Nanobody variants against bacterial ribosomal RNA large subunit methyltransferase H

The surface covered on bacterial ribosomal RNA large subunit methyltransferase H comprises an alanine-rich helix, the loop that follows it and a neighboring strand. The binder is a nanobody of 123 residues. All structures and effects on binding are computed, and none has been tested experimentally.

Target sequence: MKLQLIAVGHKMPDWINAGYADYVRRMPGDLQLALTEIKPGHRVAGADGARARQLEAARILAAITPGAVRVVLDERGTQATTRELAGWLENWMGEGLTPAFVIGGADGLDDSVKAGAGKLFGLSRLTLPHALARVILAEQLYRAACIIKGHPYHRD

Starting nanobody sequence: QVQLQESGGGLVQAGGSLRLSCTTSGFTFSDIRLSWFRQAPGEEREFVGAINARNGKTDYADSVKGRFTISRDNAKNTFYLQMNSLKTEDTAVYYCAAVELSFGPTQPVDLYWGQGTQVTVSS

Computed backbone of the complex, before any changes:
């Protein structure tokens, strides 16, 4: 099963890229994680973020692998434990489905991206910057993969 | 230069059918994902569906699922949107849009857009 991460943003800080790459490198061969970066919508001074979100939404929707289960990261989404995340991955693997995780930019995500989602997923009730959310998700996917494989990285 | 050209728009009666074409150039055809979008007057562009040129897998918005079909002809570098059981709410300018996904995260995704073709569904 190939996992897709679609994330708005480009030229992340070196520590974000290094942290993200470290966890991706550890992923099992049957649970590989691939990043697709989405060009941020440009903002006009004094304009709201809605147009930037709408431009990003078109790019996101075009970049999602057709037939993927869309998992939108939203702070108001359903929270889950790492074991629940592992359960989702196992179910999708058993059904021959591929998840596409979506992280919005600084202004969040347009409703068109959320409306078609198979899941709205909340990493935390805390507000997280989108770059850090990328690293946290990669760590949690690795931790979930370790649960699936019985690797001792995760301890109850 | 990457180019997309839509054709096949026009006036059609409700319940009718229409096929749109999107001819592509300047891409490596097997490496693109092609999407159809539509824009009704006074509304934002709405996702209709997408196809991966490499494997032919498709995805559709719920509003068109079961009525619209996206297909490809690799020999002609052309994608199609077959629209059946058309409704007046399907009236819009239809755009094809493409993304060429590079290997790795070195380039962010943007879209290449066609100019659009008008579809008008009369009652």
């Amino acid at each position: 099963m190939k996992l897709q991460l679609i994330a708005v943003g480009h030229k992340m800080p070196d520590w974000i890229n290094a942290g993200y790459a470290d966890y991706v490198r550890r992923m099992p061969g049957d649970l590989q994680l691939a990043l697709t970066e989405i060009k941020p919508g440009h903002r006009v001074a004094g304009a709201d973020g809605a147009r930037a979100r709408q431009l990003e939404a078109a790019r996101i929707l075009a970049a999602i692998t057709p037939g993927a289960v869309r998992v939108v990261l939203d702070e108001r989404g359903t929270q889950a434990t790492t074991r629940e995340l592992a359960g989702w991955l196992e179910n999708w693997m058993g059904e021959g489905l591929t998840p596409a995780f979506v992280i919005g930019g600084a202004d969040g995500l347009d409703d068109s991206v959320k409306a078609g989602a198979g899941k709205l997923f909340g990493l935390s009730r805390l507000t997280l910057p989108h770059a850090l959310a990328r690293v946290i998700l990669a760590e949690q996917l690795y931790r979930a993969a370790c649960i699936i494989k019985g690797h001792p990285y995760h301890r109850d | 230069q990457v180019q997309l050209q839509e054709s096949g728009g026009g006036l059609v009666q409700a319940g009718g059918s229409l096929r749109l074409s999107c001819t592509t150039s300047g891409f490596t055809f097997s490496d693109i994902r092609l999407s159809w979008f539509r824009q009704a007057p006074g509304e934002e562009r709405e996702f209709v569906g997408a196809i991966n040129a490499r494997n032919g897998k498709t995805d559709y918005a719920d509003s068109v699922k079961g009525r619209f079909t996206i297909s490809r002809d690799n020999a002609k570098n052309t994608f199609y949107l077959q629209m059946n059981s058309l409704k007046t709410e399907d009236t819009a300018v239809y755009y094809c849009a493409a993304v060429e996904l590079s290997f790795g995260p070195t380039q962010p995704v943007d879209l290449y857009w066609g100019q659009g073709t008008q579809v008008t569904v009369s009652s």

Numbering is sequential along each chain and follows no antibody scheme. Initially, the binder's CDR1 and CDR2 meet the loop around target P66, its framework rests on the helix, and CDR3 reaches both helix and strand. Each candidate is made from and compared with the baseline, the best design so far.

1. This candidate combines I51->W in CDR2 with V109->E in CDR3. Binder I51 grazes target P66, while V109 lies against target T36 and I38 and forms backbone hydrogen bonds with E37 and K39. Incorporating both is predicted to reduce affinity sharply. No reliable pose emerges. A carboxylate near target E37 may be unfavorable, but the two effects cannot be separated.

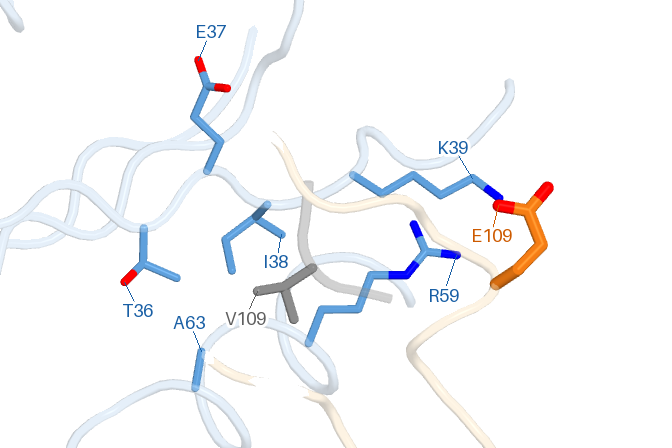
V109->E beside target T36, E37, I38 and K39, with the old side chain gray, the new one orange and target residues blue. Each close-up shows one of several predicted models, with close polar atoms joined by dashes; the text counts only contacts that most of the models share.

2. K57->E reverses the charge of a CDR2 residue that only brushes target P66. Following this substitution, the nanobody is expected to bind much more weakly. It cannot be placed with confidence, and so slight an original contact does not explain the loss.

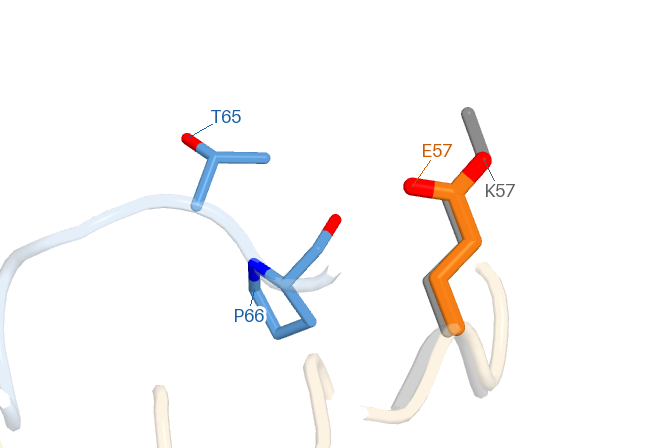
K57->E near target T65 and P66.

3. N52->E alters a CDR2 residue resting on target P66. Against the baseline, predicted binding is much stronger, and this candidate becomes the baseline. Binder E52 rests on the same proline. Its longer side chain may fit the loop better, although the contacts show no clear cause.

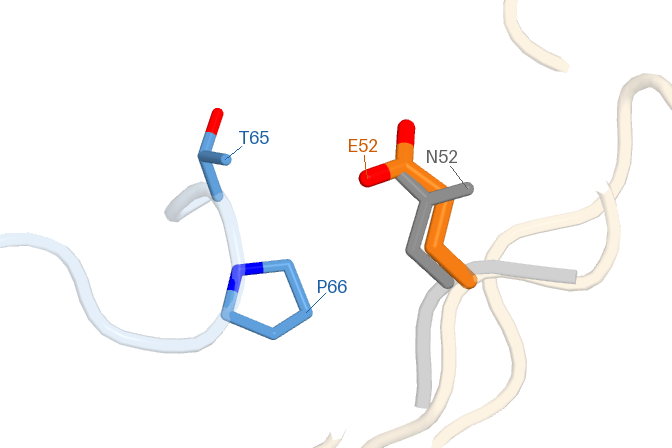
N52->E near target T65 and P66.

4. D59->N in CDR2 accompanies P108->M in CDR3. Binder D59 touches target P66 and hydrogen-bonds to the G67 backbone, while P108 contacts target H10, E37, I38 and K39. This variant's computed binding is far weaker than the baseline's. N59 loses the hydrogen bond and M108 keeps only target H10 and E37. Either loss might outweigh the new contacts of binder P105 and T106 with the target strand around L35.

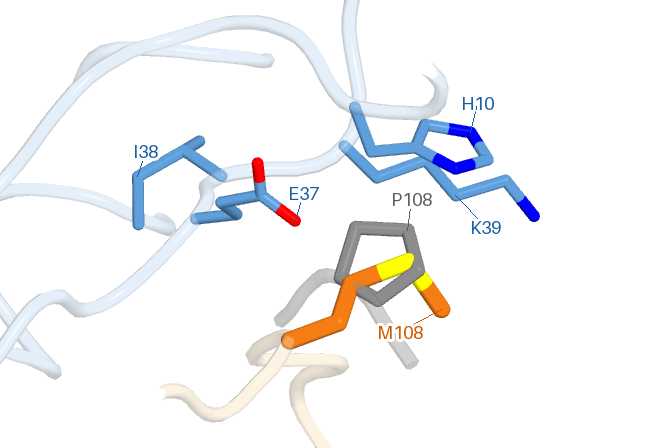
P108->M with target H10, E37, I38 and K39.

5. V109->W and D110->Y place adjacent aromatics in CDR3. Binder V109 pairs with the backbone of target E37 and K39 and touches I38, while D110 forms salt bridges with target K39 and R59. Incorporating the pair is predicted to lower affinity greatly. The complex has no dependable pose, and added bulk and lost charge pairing are both plausible causes.

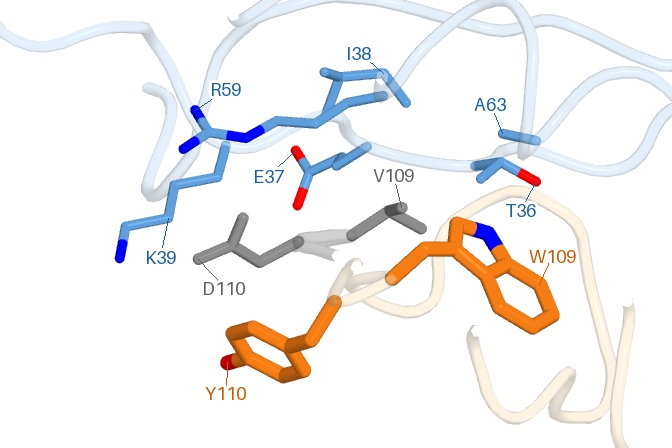
V109->W and D110->Y with target E37, I38, K39 and R59.

6. P105->V replaces a CDR3 proline that has no persistent target contact. Following this change, modeled binding is much weaker. The valine also makes no lasting contact, the nanobody shifts, and binder K57 leaves target P66. Proline restricts the backbone, so it may help hold CDR3 in a suitable shape.

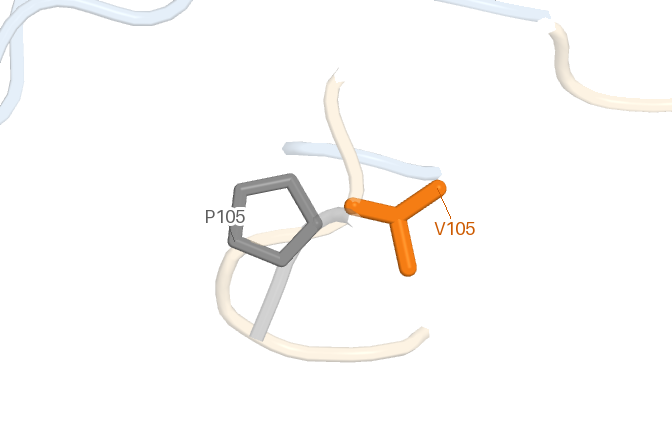
P105->V, with no target residue close enough to be drawn.

7. R33->L in CDR1 is paired with L111->W in CDR3. Binder R33 hydrogen-bonds to target T65 and the A63 backbone and touches P66, while L111 sits against target A58, R59 and A62. Relative to the baseline, predicted binding is far weaker. The pose is different: L33 meets target L55, and W111 contacts target A58, L61 and A62, with a hydrogen bond to the A58 backbone. The lost arginine bonds or the larger ring could drive this rearrangement.

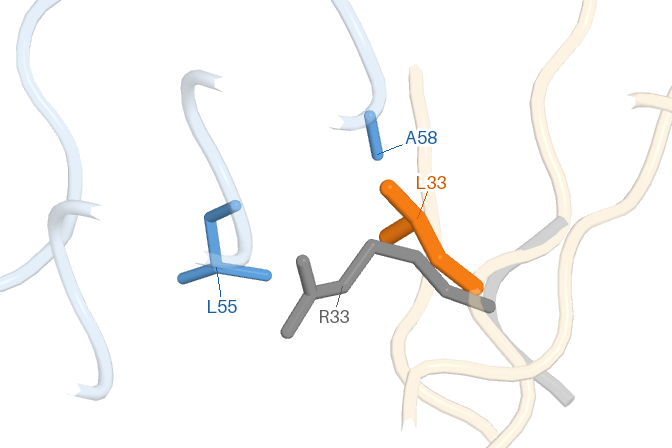
R33->L with target L55 and A58.

8. K57->Q neutralizes the CDR2 lysine, which lies against target P66 in this baseline. This variant's estimated binding is on par with the baseline's, and the substitution is not retained. Q57 keeps the contact and adds a hydrogen bond to the target P66 backbone. The positive charge thus seems dispensable, suggesting that candidate 2 suffers from gaining a negative one.

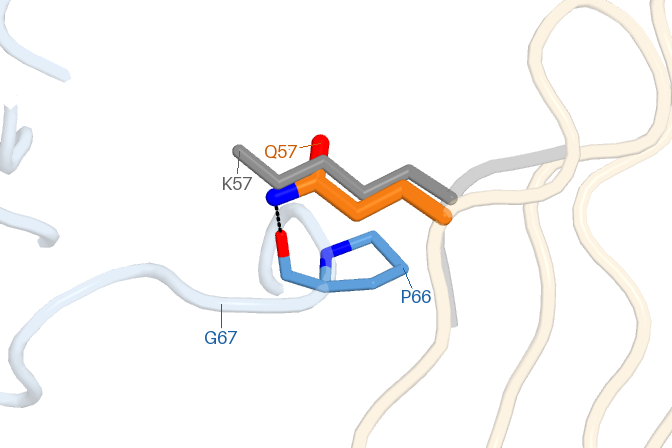
K57->Q beside target P66 and G67.

9. V109->L lengthens the CDR3 residue that touches target I38 and pairs with the backbone of E37 and K39. Incorporating it is expected to reduce affinity substantially. The pose shifts, L109 has no stable contact, and binder P108 loses target I38. Valine's compact, beta-branched side chain favors an extended backbone and may suit this pairing better.

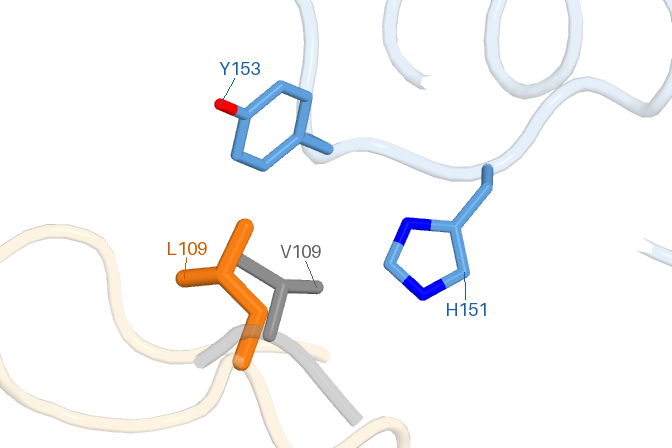
V109->L with target H151 and Y153.

10. F103->G and P108->T both fall in CDR3. Binder F103 has no sustained contact, whereas P108 touches target H10, E37, I38 and K39. Following these substitutions, the nanobody is predicted to bind more strongly, and both are carried forward. G103 grazes target K2, and T108 hydrogen-bonds to target E37 while still touching H10 and K39. Binder P105 and T106 engage target L35, and binder E44 gains a hydrogen bond to target Q54, although V109 loses target I38 and its backbone bond to K39. The threonine hydroxyl may help, but neither substitution is tested alone.

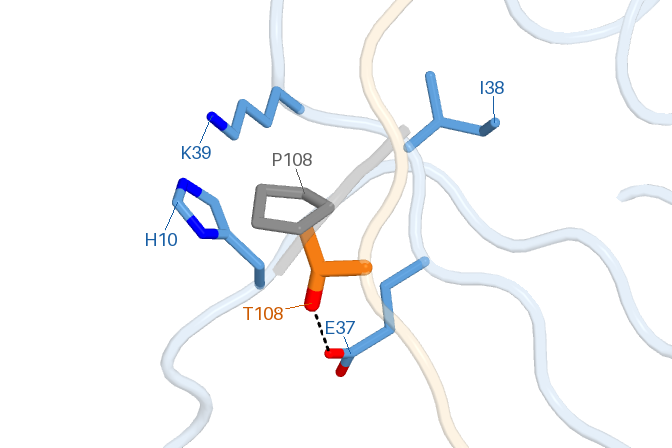
P108->T with target H10, E37, I38 and K39.

11. Q107->E and V109->P alter the CDR3 stretch alongside the target strand. Binder Q107 forms backbone hydrogen bonds with target L35 and E37, while V109 pairs with E37 and touches T36. Compared with the baseline, computed binding is much weaker. No trustworthy pose results. Proline lacks an amide hydrogen and probably disrupts the pairing, though the added charge may contribute.

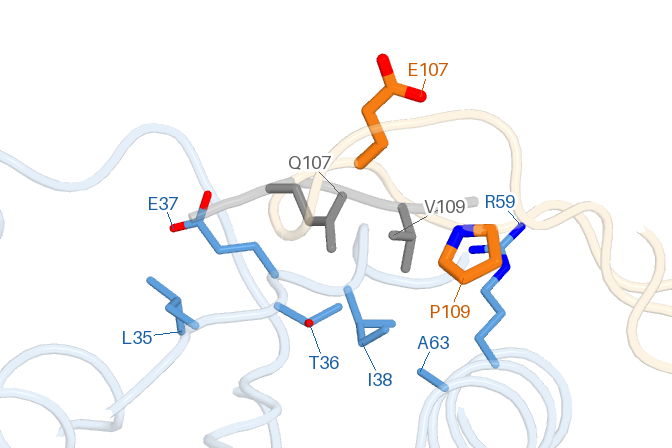
Q107->E and V109->P with target L35, T36, E37 and I38.

12. D31->R and R33->I both lie in CDR1. Binder D31 makes no regular contact, while R33 lies along target A63 through P66, hydrogen-bonding to T65 and the backbone of A63 and I64. This variant's predicted binding is stronger than the baseline's, and it becomes the new baseline. R31 stays unengaged and I33 touches only target P66. A nonpolar side chain may suit the proline ring and cost less to desolvate than arginine, but the gain belongs to the pair.

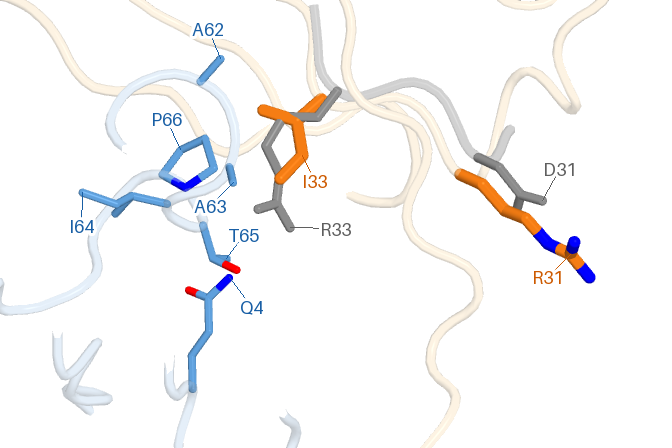
D31->R and R33->I with target A63, I64, T65 and P66.

13. D110->Y replaces the CDR3 aspartate that forms a salt bridge with target K39. Incorporating it is predicted to cut affinity severely. Y110 finds no steady partner, the nanobody moves, and binder T108 also loses target K39. The charge pair appears to anchor this part of the loop.

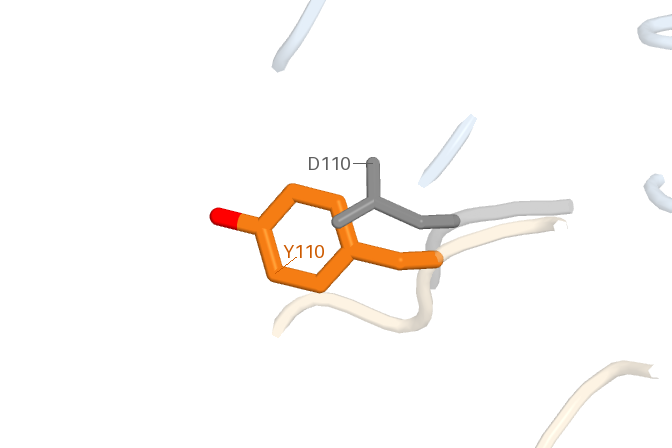
D110->Y, with no target residue close enough to be drawn.

14. I51->L changes the branching of a CDR2 residue at the fringe of target P66. Following this substitution, the nanobody is expected to bind about as strongly as before, so I51 stays. L51 makes the same glancing contact, consistent with a peripheral position that accepts either isomer.

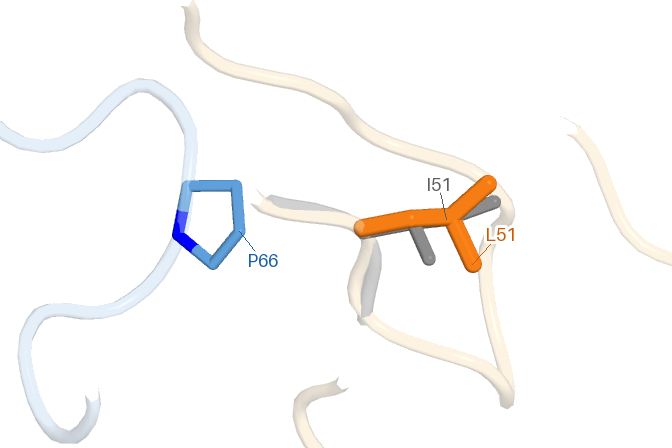
I51->L near target P66.

15. L111->W enlarges the CDR3 residue seated on target A58, R59 and A62. Against the baseline, modeled binding is far weaker. W111 only skims target R59 and A62, and binder T108 loses its packing against target E37. The indole seems too large for this site, which could also account for candidate 7.

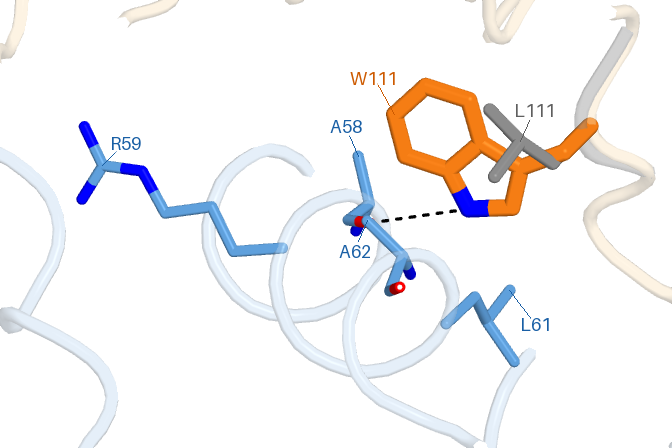
L111->W with target A58, R59, L61 and A62.

The best design is candidate 12, which carries D31->R, R33->I, N52->E, F103->G and P108->T. Its interface is modeled with confidence, and its predicted binding is much stronger than that of the starting nanobody.

Final sequence: QVQLQESGGGLVQAGGSLRLSCTTSGFTFSRIILSWFRQAPGEEREFVGAIEARNGKTDYADSVKGRFTISRDNAKNTFYLQMNSLKTEDTAVYYCAAVELSGGPTQTVDLYWGQGTQVTVSS

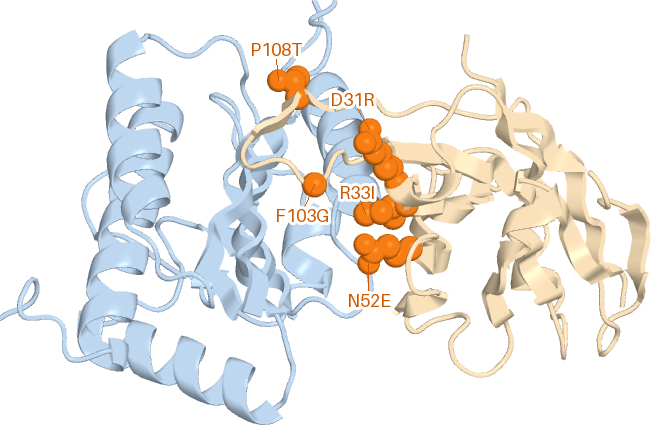
The whole final complex, with the target pale blue, the binder pale orange and side chains that differ from the start as orange spheres.

Along target L35 to K39, the predictions favor a CDR3 that pairs backbone to backbone through binder P105, Q107 and V109. They prefer proline at 105, compact valine at 109 and an acidic residue at 110 facing target K39. Threonine at 108, within hydrogen-bonding reach of target E37, is favored together with glycine at 103. On the target helix, they prefer leucine at binder 111, alongside F37, E44, F47, V99 and W113, which are never varied. Around target P66, they favor glutamate at binder 52 and isoleucine at 33 together with arginine at 31, with D59 retained. They disfavor glutamate at binder 57, valine at 105, even the modest enlargement of 109 to leucine, and bulky aromatics at 110 or 111.